# Side-chain replacements in a minibinder against a Herbaspirillum prophage protein

The target was the Mu-like prophage FluMu N-terminal domain-containing protein from Herbaspirillum.

Target sequence: MGLVPYTNESAKFEHLGGTTIPPGDTRMVDETLVPGYEPAADKPAGAAEGGASDDGKDEQEKLLAAITAMLALNVPDIQAKLPELSDKELDALELAESGSEGKNRTTLLQAIATEKLGRVK

Starting binder sequence: SNFWNSMSKKERRITKRILTGILSTMIKMIHSILKEYPDYLSDREKRMLKRMRRMFFKMYVMVLLQ

Predicted structure:
């Protein structure tokens, strides 16, 4: 009854209930079987409506998610987005690529450095 | 939790600059250790350093947004 789509993000086959999920595939599984799932007990428009939060946690999570998503793009696509980033986002992206979650791609790091130099008035 | 709320706009800007500098330096140092000494680190030590680097990066982003 409570079936939700579950995507197997691991490199292994997963076995949930009576369903085997290939790597990268999505299947309808019982919501209670999803590992690490957060119950969406929220009604359809409920949980994300908390725009009144002064806590920087939501903004931090948004920036972290945006950087992670950007790192997954190929270099030309990331380069196209560099002019749209704030100075803070550009600094965070550079640090992520070179020192944390990125692939340390020389071409991307050079492009980021060039964009930062162009912003120095 | 109210550390930032007790600061003026100028004090906050200075504190951000100092903290982001410290955090980025720590992240870069961990990166250098992992790159320069991989043969002397156990798998557990490498995982611990990578976890620390990720933690410092999350803190870096938090400070940026203040």

All structures and outcomes were computed rather than measured, with each effect judged by comparing predicted interfaces.

## Round 1: p.Ser24Trp and p.Ile27Arg

Together, p.Ser24Trp and p.Ile27Arg made a far poorer predicted binder than the start. Both original residues, on the binder's second helix, had rested against target Leu95, with Ile27 also reaching Gly99. The variant could not be placed reliably on the target. A bulky indole may have crowded this patch, or arginine's charge may have suited it badly, but the effects could not be separated.

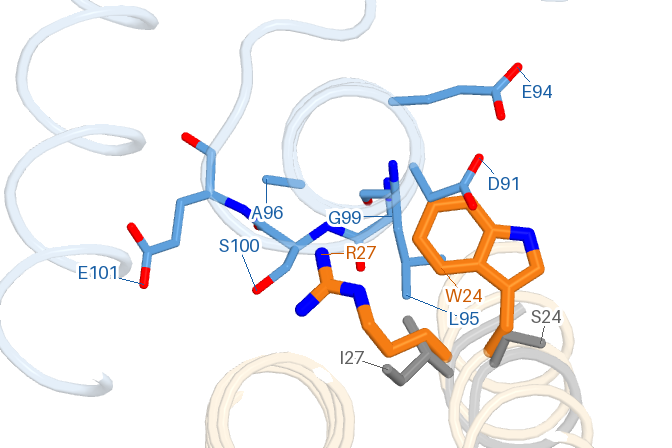
The p.Ser24Trp and p.Ile27Arg replacements near target Leu95 and Gly99, with old side chains gray, new ones orange and target residues blue. Each close-up shows one of several predicted models, with close polar atoms joined by dashes; the text follows the consensus of the predictions, so the two can differ.

## Round 2: p.Val61Lys and p.Met62Ser

Pairing p.Val61Lys with p.Met62Ser gave a much poorer predicted binder. On the binder's third helix, Val61 had nestled against target Gln60, Leu63 and Leu64, while Met62 only grazed Gln60. No dependable complex emerged. Putting a charge against those leucines seemed the likelier problem, though the pair did not isolate it.

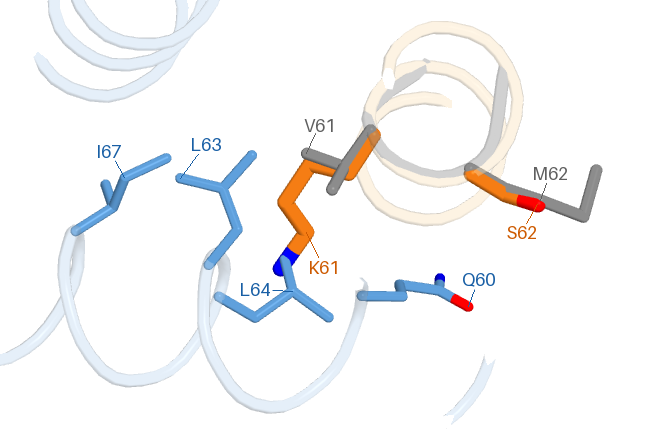
The p.Val61Lys and p.Met62Ser replacements beside target Gln60, Leu63 and Leu64.

## Round 3: p.Leu64Pro

With p.Leu64Pro, the design became a far poorer predicted binder. The binder's Leu64, near the end of the third helix, had leaned on target Lys88, and the variant's placement was uncertain. Proline lacks the backbone hydrogen that helices use for hydrogen bonding, so it may have distorted this turn.

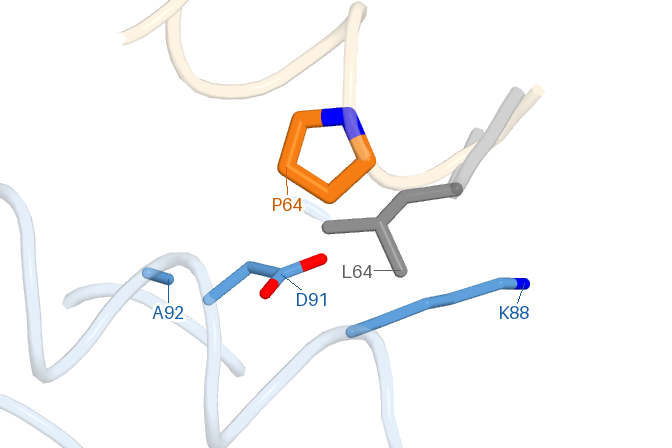
The binder's p.Leu64Pro replacement with target Lys88, Asp91 and Ala92.

## Round 4: p.Tyr60Gln

The replacement p.Tyr60Gln produced a much poorer predicted binder. Tyr60, on the binder's third helix, had covered target Ala92 and Leu95. Glutamine yielded no convincing arrangement, perhaps because a flexible polar amide could not stand in for a broad ring over nonpolar side chains.

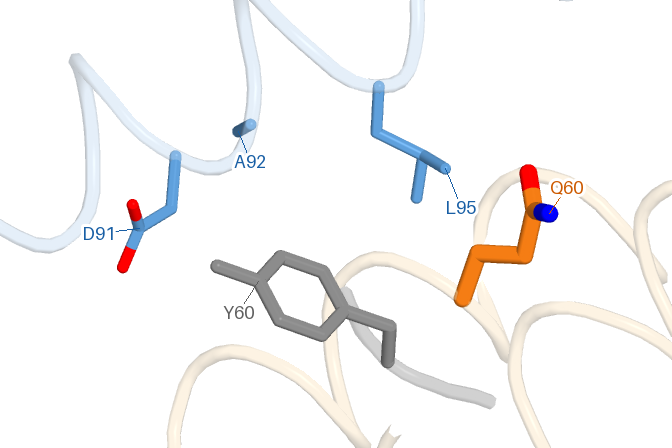
The p.Tyr60Gln replacement facing target Asp91, Ala92 and Leu95.

## Round 5: p.Phe57Met and p.Tyr60Phe

Combining p.Phe57Met and p.Tyr60Phe resulted in a far poorer predicted binder. The binder's Phe57, a turn from Tyr60, had sat among target Leu64, Ala92, Leu95, Ala96 and Ser100. Although both new side chains were hydrophobic, the model found no reliable fit. Losing the ring at 57, the hydroxyl at 60, or both could have been responsible.

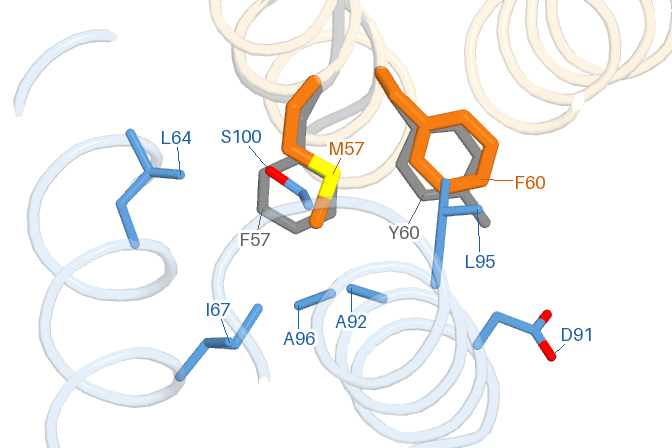
The p.Phe57Met and p.Tyr60Phe replacements among target Leu64, Ala92, Leu95 and Ala96.

## Round 6: p.Val61Asn

On its own, p.Val61Asn made a much poorer predicted binder. Valine's fit against target Gln60, Leu63 and Leu64 gave way to an uncertain complex. Asparagine is similar in size but polar, so this result, like the earlier lysine variant, suggested that the target's leucines needed a nonpolar partner.

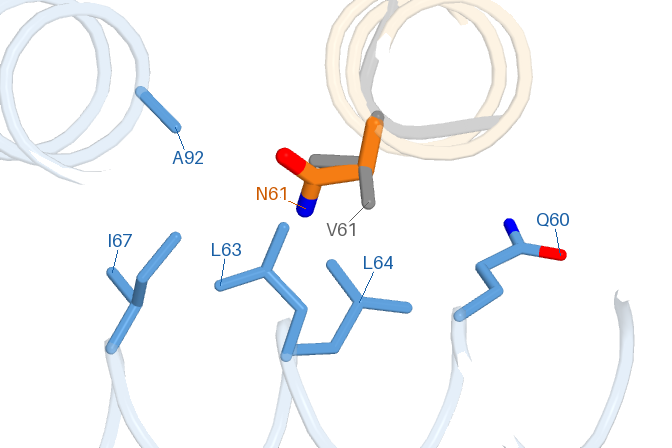
The p.Val61Asn replacement near target Gln60, Leu63, Leu64 and Ile67.

## Round 7: p.Tyr60Val

The p.Tyr60Val variant was a far poorer predicted binder. Without the ring that had lain over target Ala92 and Leu95, it had no well-defined position. Valine is nonpolar but short, and it favors helices only weakly. Taken with glutamine, it hinted that binder position 60 depended on tyrosine's size and shape.

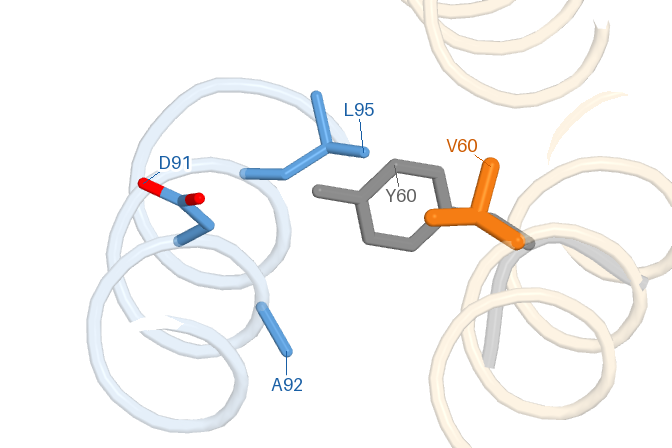
The p.Tyr60Val replacement opposite target Asp91, Ala92 and Leu95.

## Round 8: p.Leu65Lys

Introducing p.Leu65Lys left a much poorer predicted binder, so the start remained the running best. Leu65, at the tip of the binder's third helix, had touched target Glu59, Gln60 and Leu63. Lysine could in principle pair with the glutamate, but no trustworthy complex formed in the model. Leucine's nonpolar packing probably mattered more.

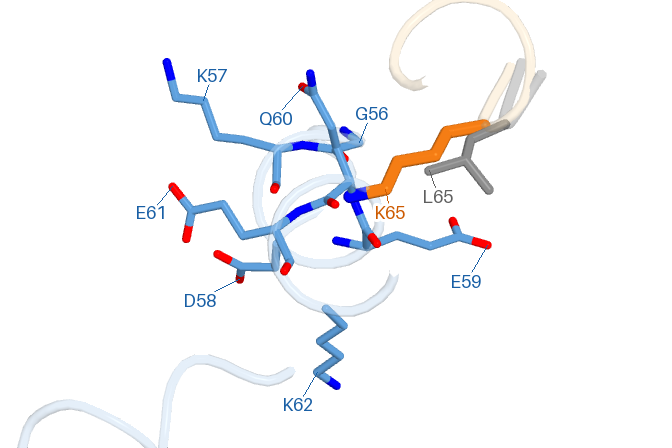
The p.Leu65Lys replacement alongside target Asp58, Glu59 and Gln60.

## Round 9: p.His31Arg

The replacement p.His31Arg produced a far better predicted binder and became the running best. On the binder's second helix, histidine had hydrogen-bonded to the backbone of target Ser98 and touched Gly99. Arginine lay against both and bonded to the backbone of target Glu97, Ser100 and Gly102. Elsewhere, binder Arg51 gained contact with target Met1.

Around Gly99, a target helix runs out into a loop. Such helix ends expose backbone carbonyl oxygens, which likely suited arginine's long reach, positive charge and hydrogen-bond donors.

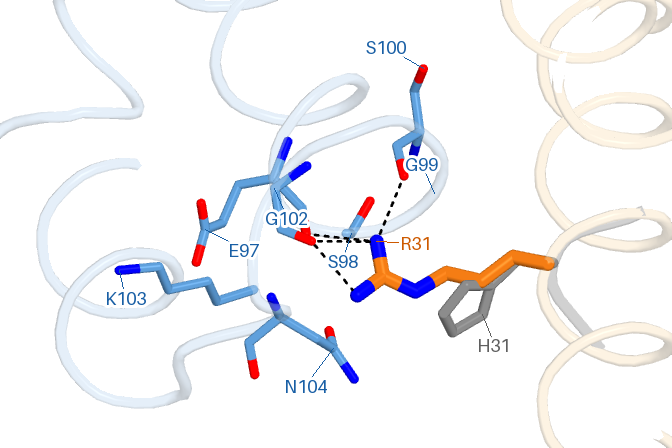
The p.His31Arg replacement with target Glu97, Ser98, Gly99, Ser100 and Gly102.

## Round 10: p.Ile27Tyr

Adding p.Ile27Tyr to the Arg31 design gave a much poorer predicted binder. The binder's Ile27 had fitted against target Leu95, Gly99 and Ser100, whereas the variant could not be positioned with confidence. Glycine lets a partner approach the backbone closely, so there may have been too little room for a ring.

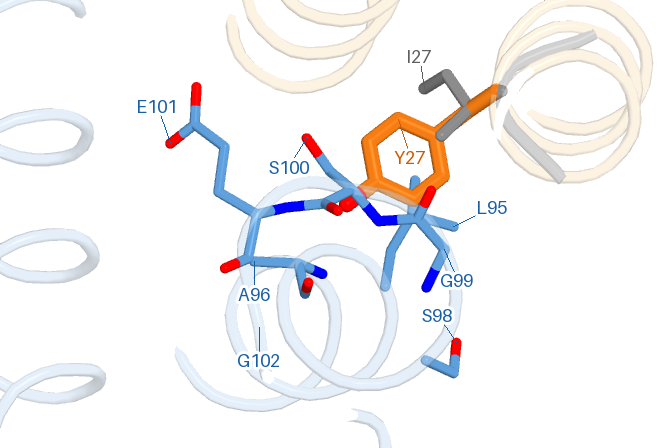
The p.Ile27Tyr replacement beside target Leu95, Gly99 and Ser100.

## Round 11: p.Lys58Glu

With p.Lys58Glu, the design was a better predicted binder, and Glu58 joined Arg31 in the running best. Before and after, this third-helix position had a backbone hydrogen bond with target Gln60 and rested on target Leu64. The unchanged contacts did not explain why reversing the charge helped.

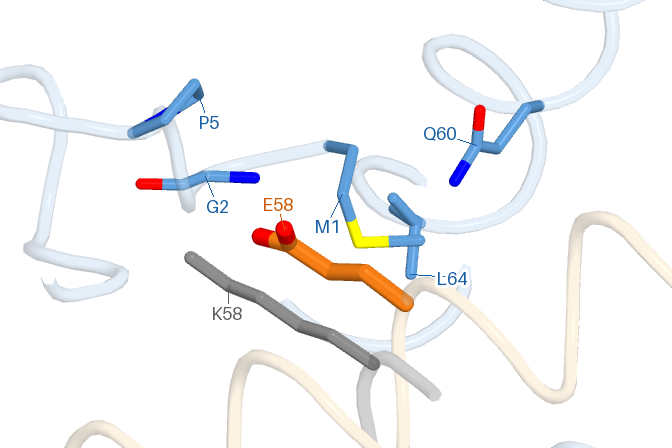
The p.Lys58Glu replacement near target Met1, Gln60 and Leu64.

## Round 12: p.Ile27Thr and p.Glu58Phe

The pair p.Ile27Thr and p.Glu58Phe made a far poorer predicted binder. Binder Ile27 had met target Leu95, Gly99 and Ser100, and binder Glu58 had met target Gln60 and Leu64, but the new contacts were uncertain. The cause could have been a polar hydroxyl at 27, a bulky ring at 58, or both.

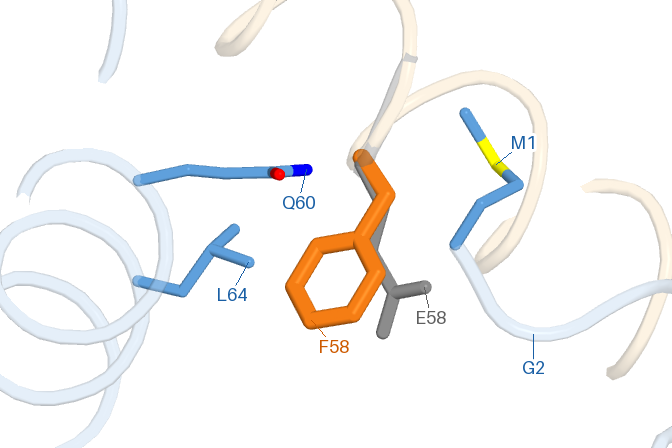
The p.Glu58Phe replacement with target Met1, Gly2, Gln60 and Leu64.

## Round 13: p.Arg31Glu

Reversing a charge with p.Arg31Glu yielded a much poorer predicted binder. Arginine had bonded to the backbone of target Glu97, Ser100 and Gly102, and without it no reliable arrangement appeared. Unlike arginine or histidine, a charged glutamate side chain cannot donate hydrogen bonds, and the carbonyl oxygens probably repelled it.

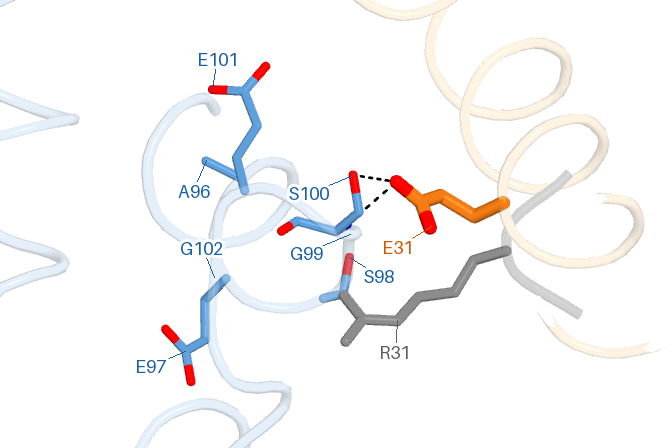
The p.Arg31Glu replacement facing target Glu97, Ser100, Glu101 and Gly102.

## Round 14: p.Leu64Ala

The p.Leu64Ala variant was a poorer predicted binder and was not kept. Alanine scarcely reached target Lys88, where the binder's leucine had rested, although binder Arg31 gained a hydrogen bond to the backbone of target Ser98. The loss was milder than with proline, plausibly because alanine gave up packing but preserved the helix.

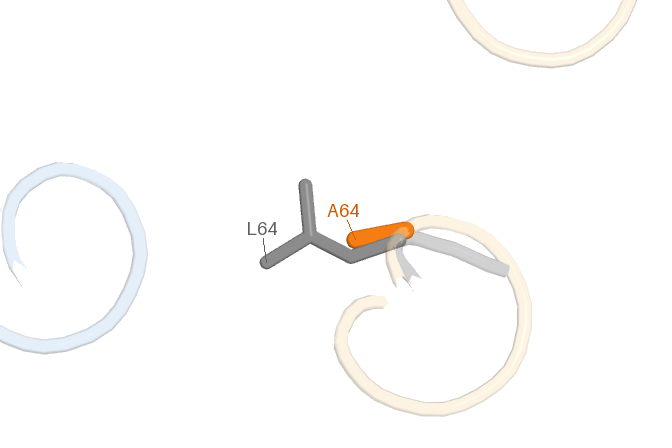
The binder's p.Leu64Ala replacement, with no target residue near enough to draw.

## Round 15: p.Ser32Gly

After p.Ser32Gly, the design was about as good a predicted binder as before, and the running best kept serine. Neither residue at this second-helix position held a steady contact with the target, which may explain the indifference, although the binder's placement shifted.

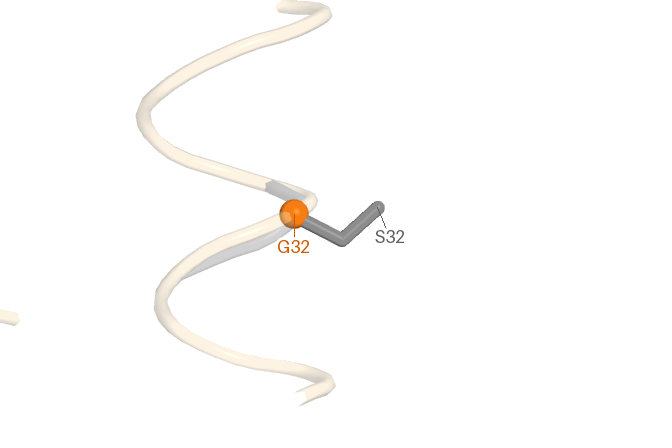
The p.Ser32Gly replacement, with no target residue within drawing distance.

## Round 16: p.Glu58Phe

Tried alone, p.Glu58Phe gave a far poorer predicted binder. Glutamate's contacts with target Gln60 and Leu64 were replaced by no clear fit. This replacement was thus enough to account for round 12, leaving threonine's effect unknown. Since lysine and glutamate were both accommodated, binder position 58 seemed to prefer a flexible, polar side chain.

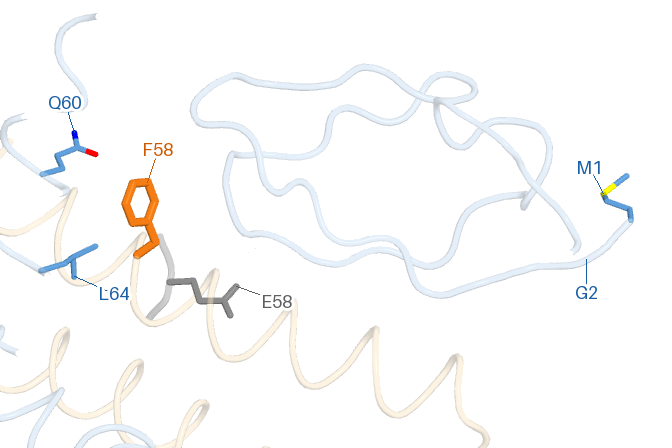
The p.Glu58Phe replacement beside target Met1, Gly2, Gln60 and Leu64.

## Round 17: p.Ile27Val and p.Lys28His

Together, p.Ile27Val and p.Lys28His made a better predicted binder, and both entered the running best. On the second helix, the smaller valine kept isoleucine's contacts with target Leu95, Gly99 and Ser100. Where lysine had leaned on target Leu95, histidine lay against Ser98 and Gly99 and hydrogen-bonded to Ser98.

The binder also shifted. Its Arg31 gained a bond to the backbone of target Ser98, and its Leu64 met target Asp91. Meanwhile, its Arg53 lost a bond to the backbone of target Ser100, and its Phe57 left target Ile67 and Ala92. A closer fit around the target's helix end may have outweighed those losses, but neither replacement could be credited alone.

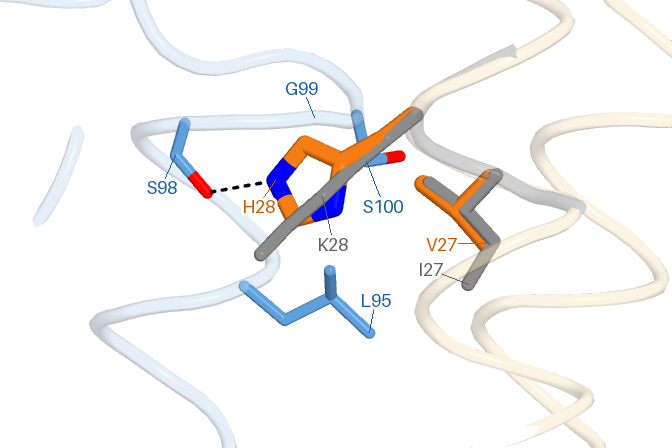
The p.Ile27Val and p.Lys28His replacements with target Leu95, Ser98, Gly99 and Ser100.

## The overall best design

The top-ranked design carried p.Ile27Val, p.Lys28His, p.His31Arg and p.Lys58Glu. It was a far better predicted binder than the start, with a confidently modelled interface.

Final binder sequence: SNFWNSMSKKERRITKRILTGILSTMVHMIRSILKEYPDYLSDREKRMLKRMRRMFFEMYVMVLLQ

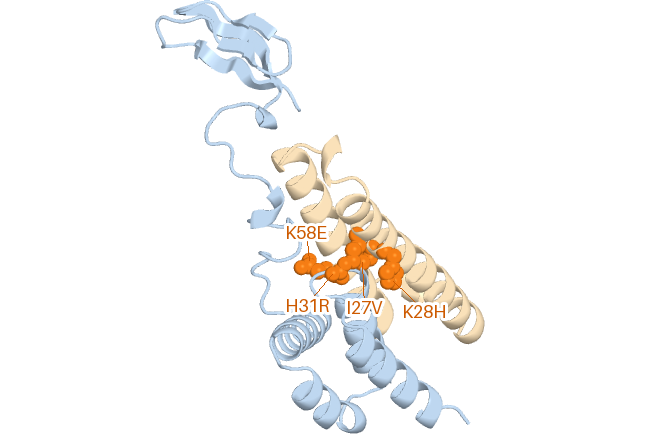
The whole final complex, with the target pale blue, the binder pale orange and side chains that differ from the start as orange spheres.

## What this target wants from a binder

The predictions favored hydrogen-bond donors where the target's helix ended, from Glu97 to Gly102. Arginine at binder position 31 gave the clearest gain, and compact, nonpolar Val27 with His28 helped as a pair. Nearby, binder Arg54, which was never varied, formed a salt bridge with target Glu101.

They also favored nonpolar packing along the target's helices, especially over Leu63, Leu64 and Leu95. The binder supplied aromatic Phe57 and Tyr60 and aliphatic Val61, Leu64 and Leu65, although Phe57 was never changed alone. At binder position 58, glutamate ranked above lysine.

On the binder, the predictions argued against tyrosine at 27, negative charge at 31, phenylalanine at 58, losing the ring at 60, polar or charged side chains at 61 and 65, and proline or alanine at 64.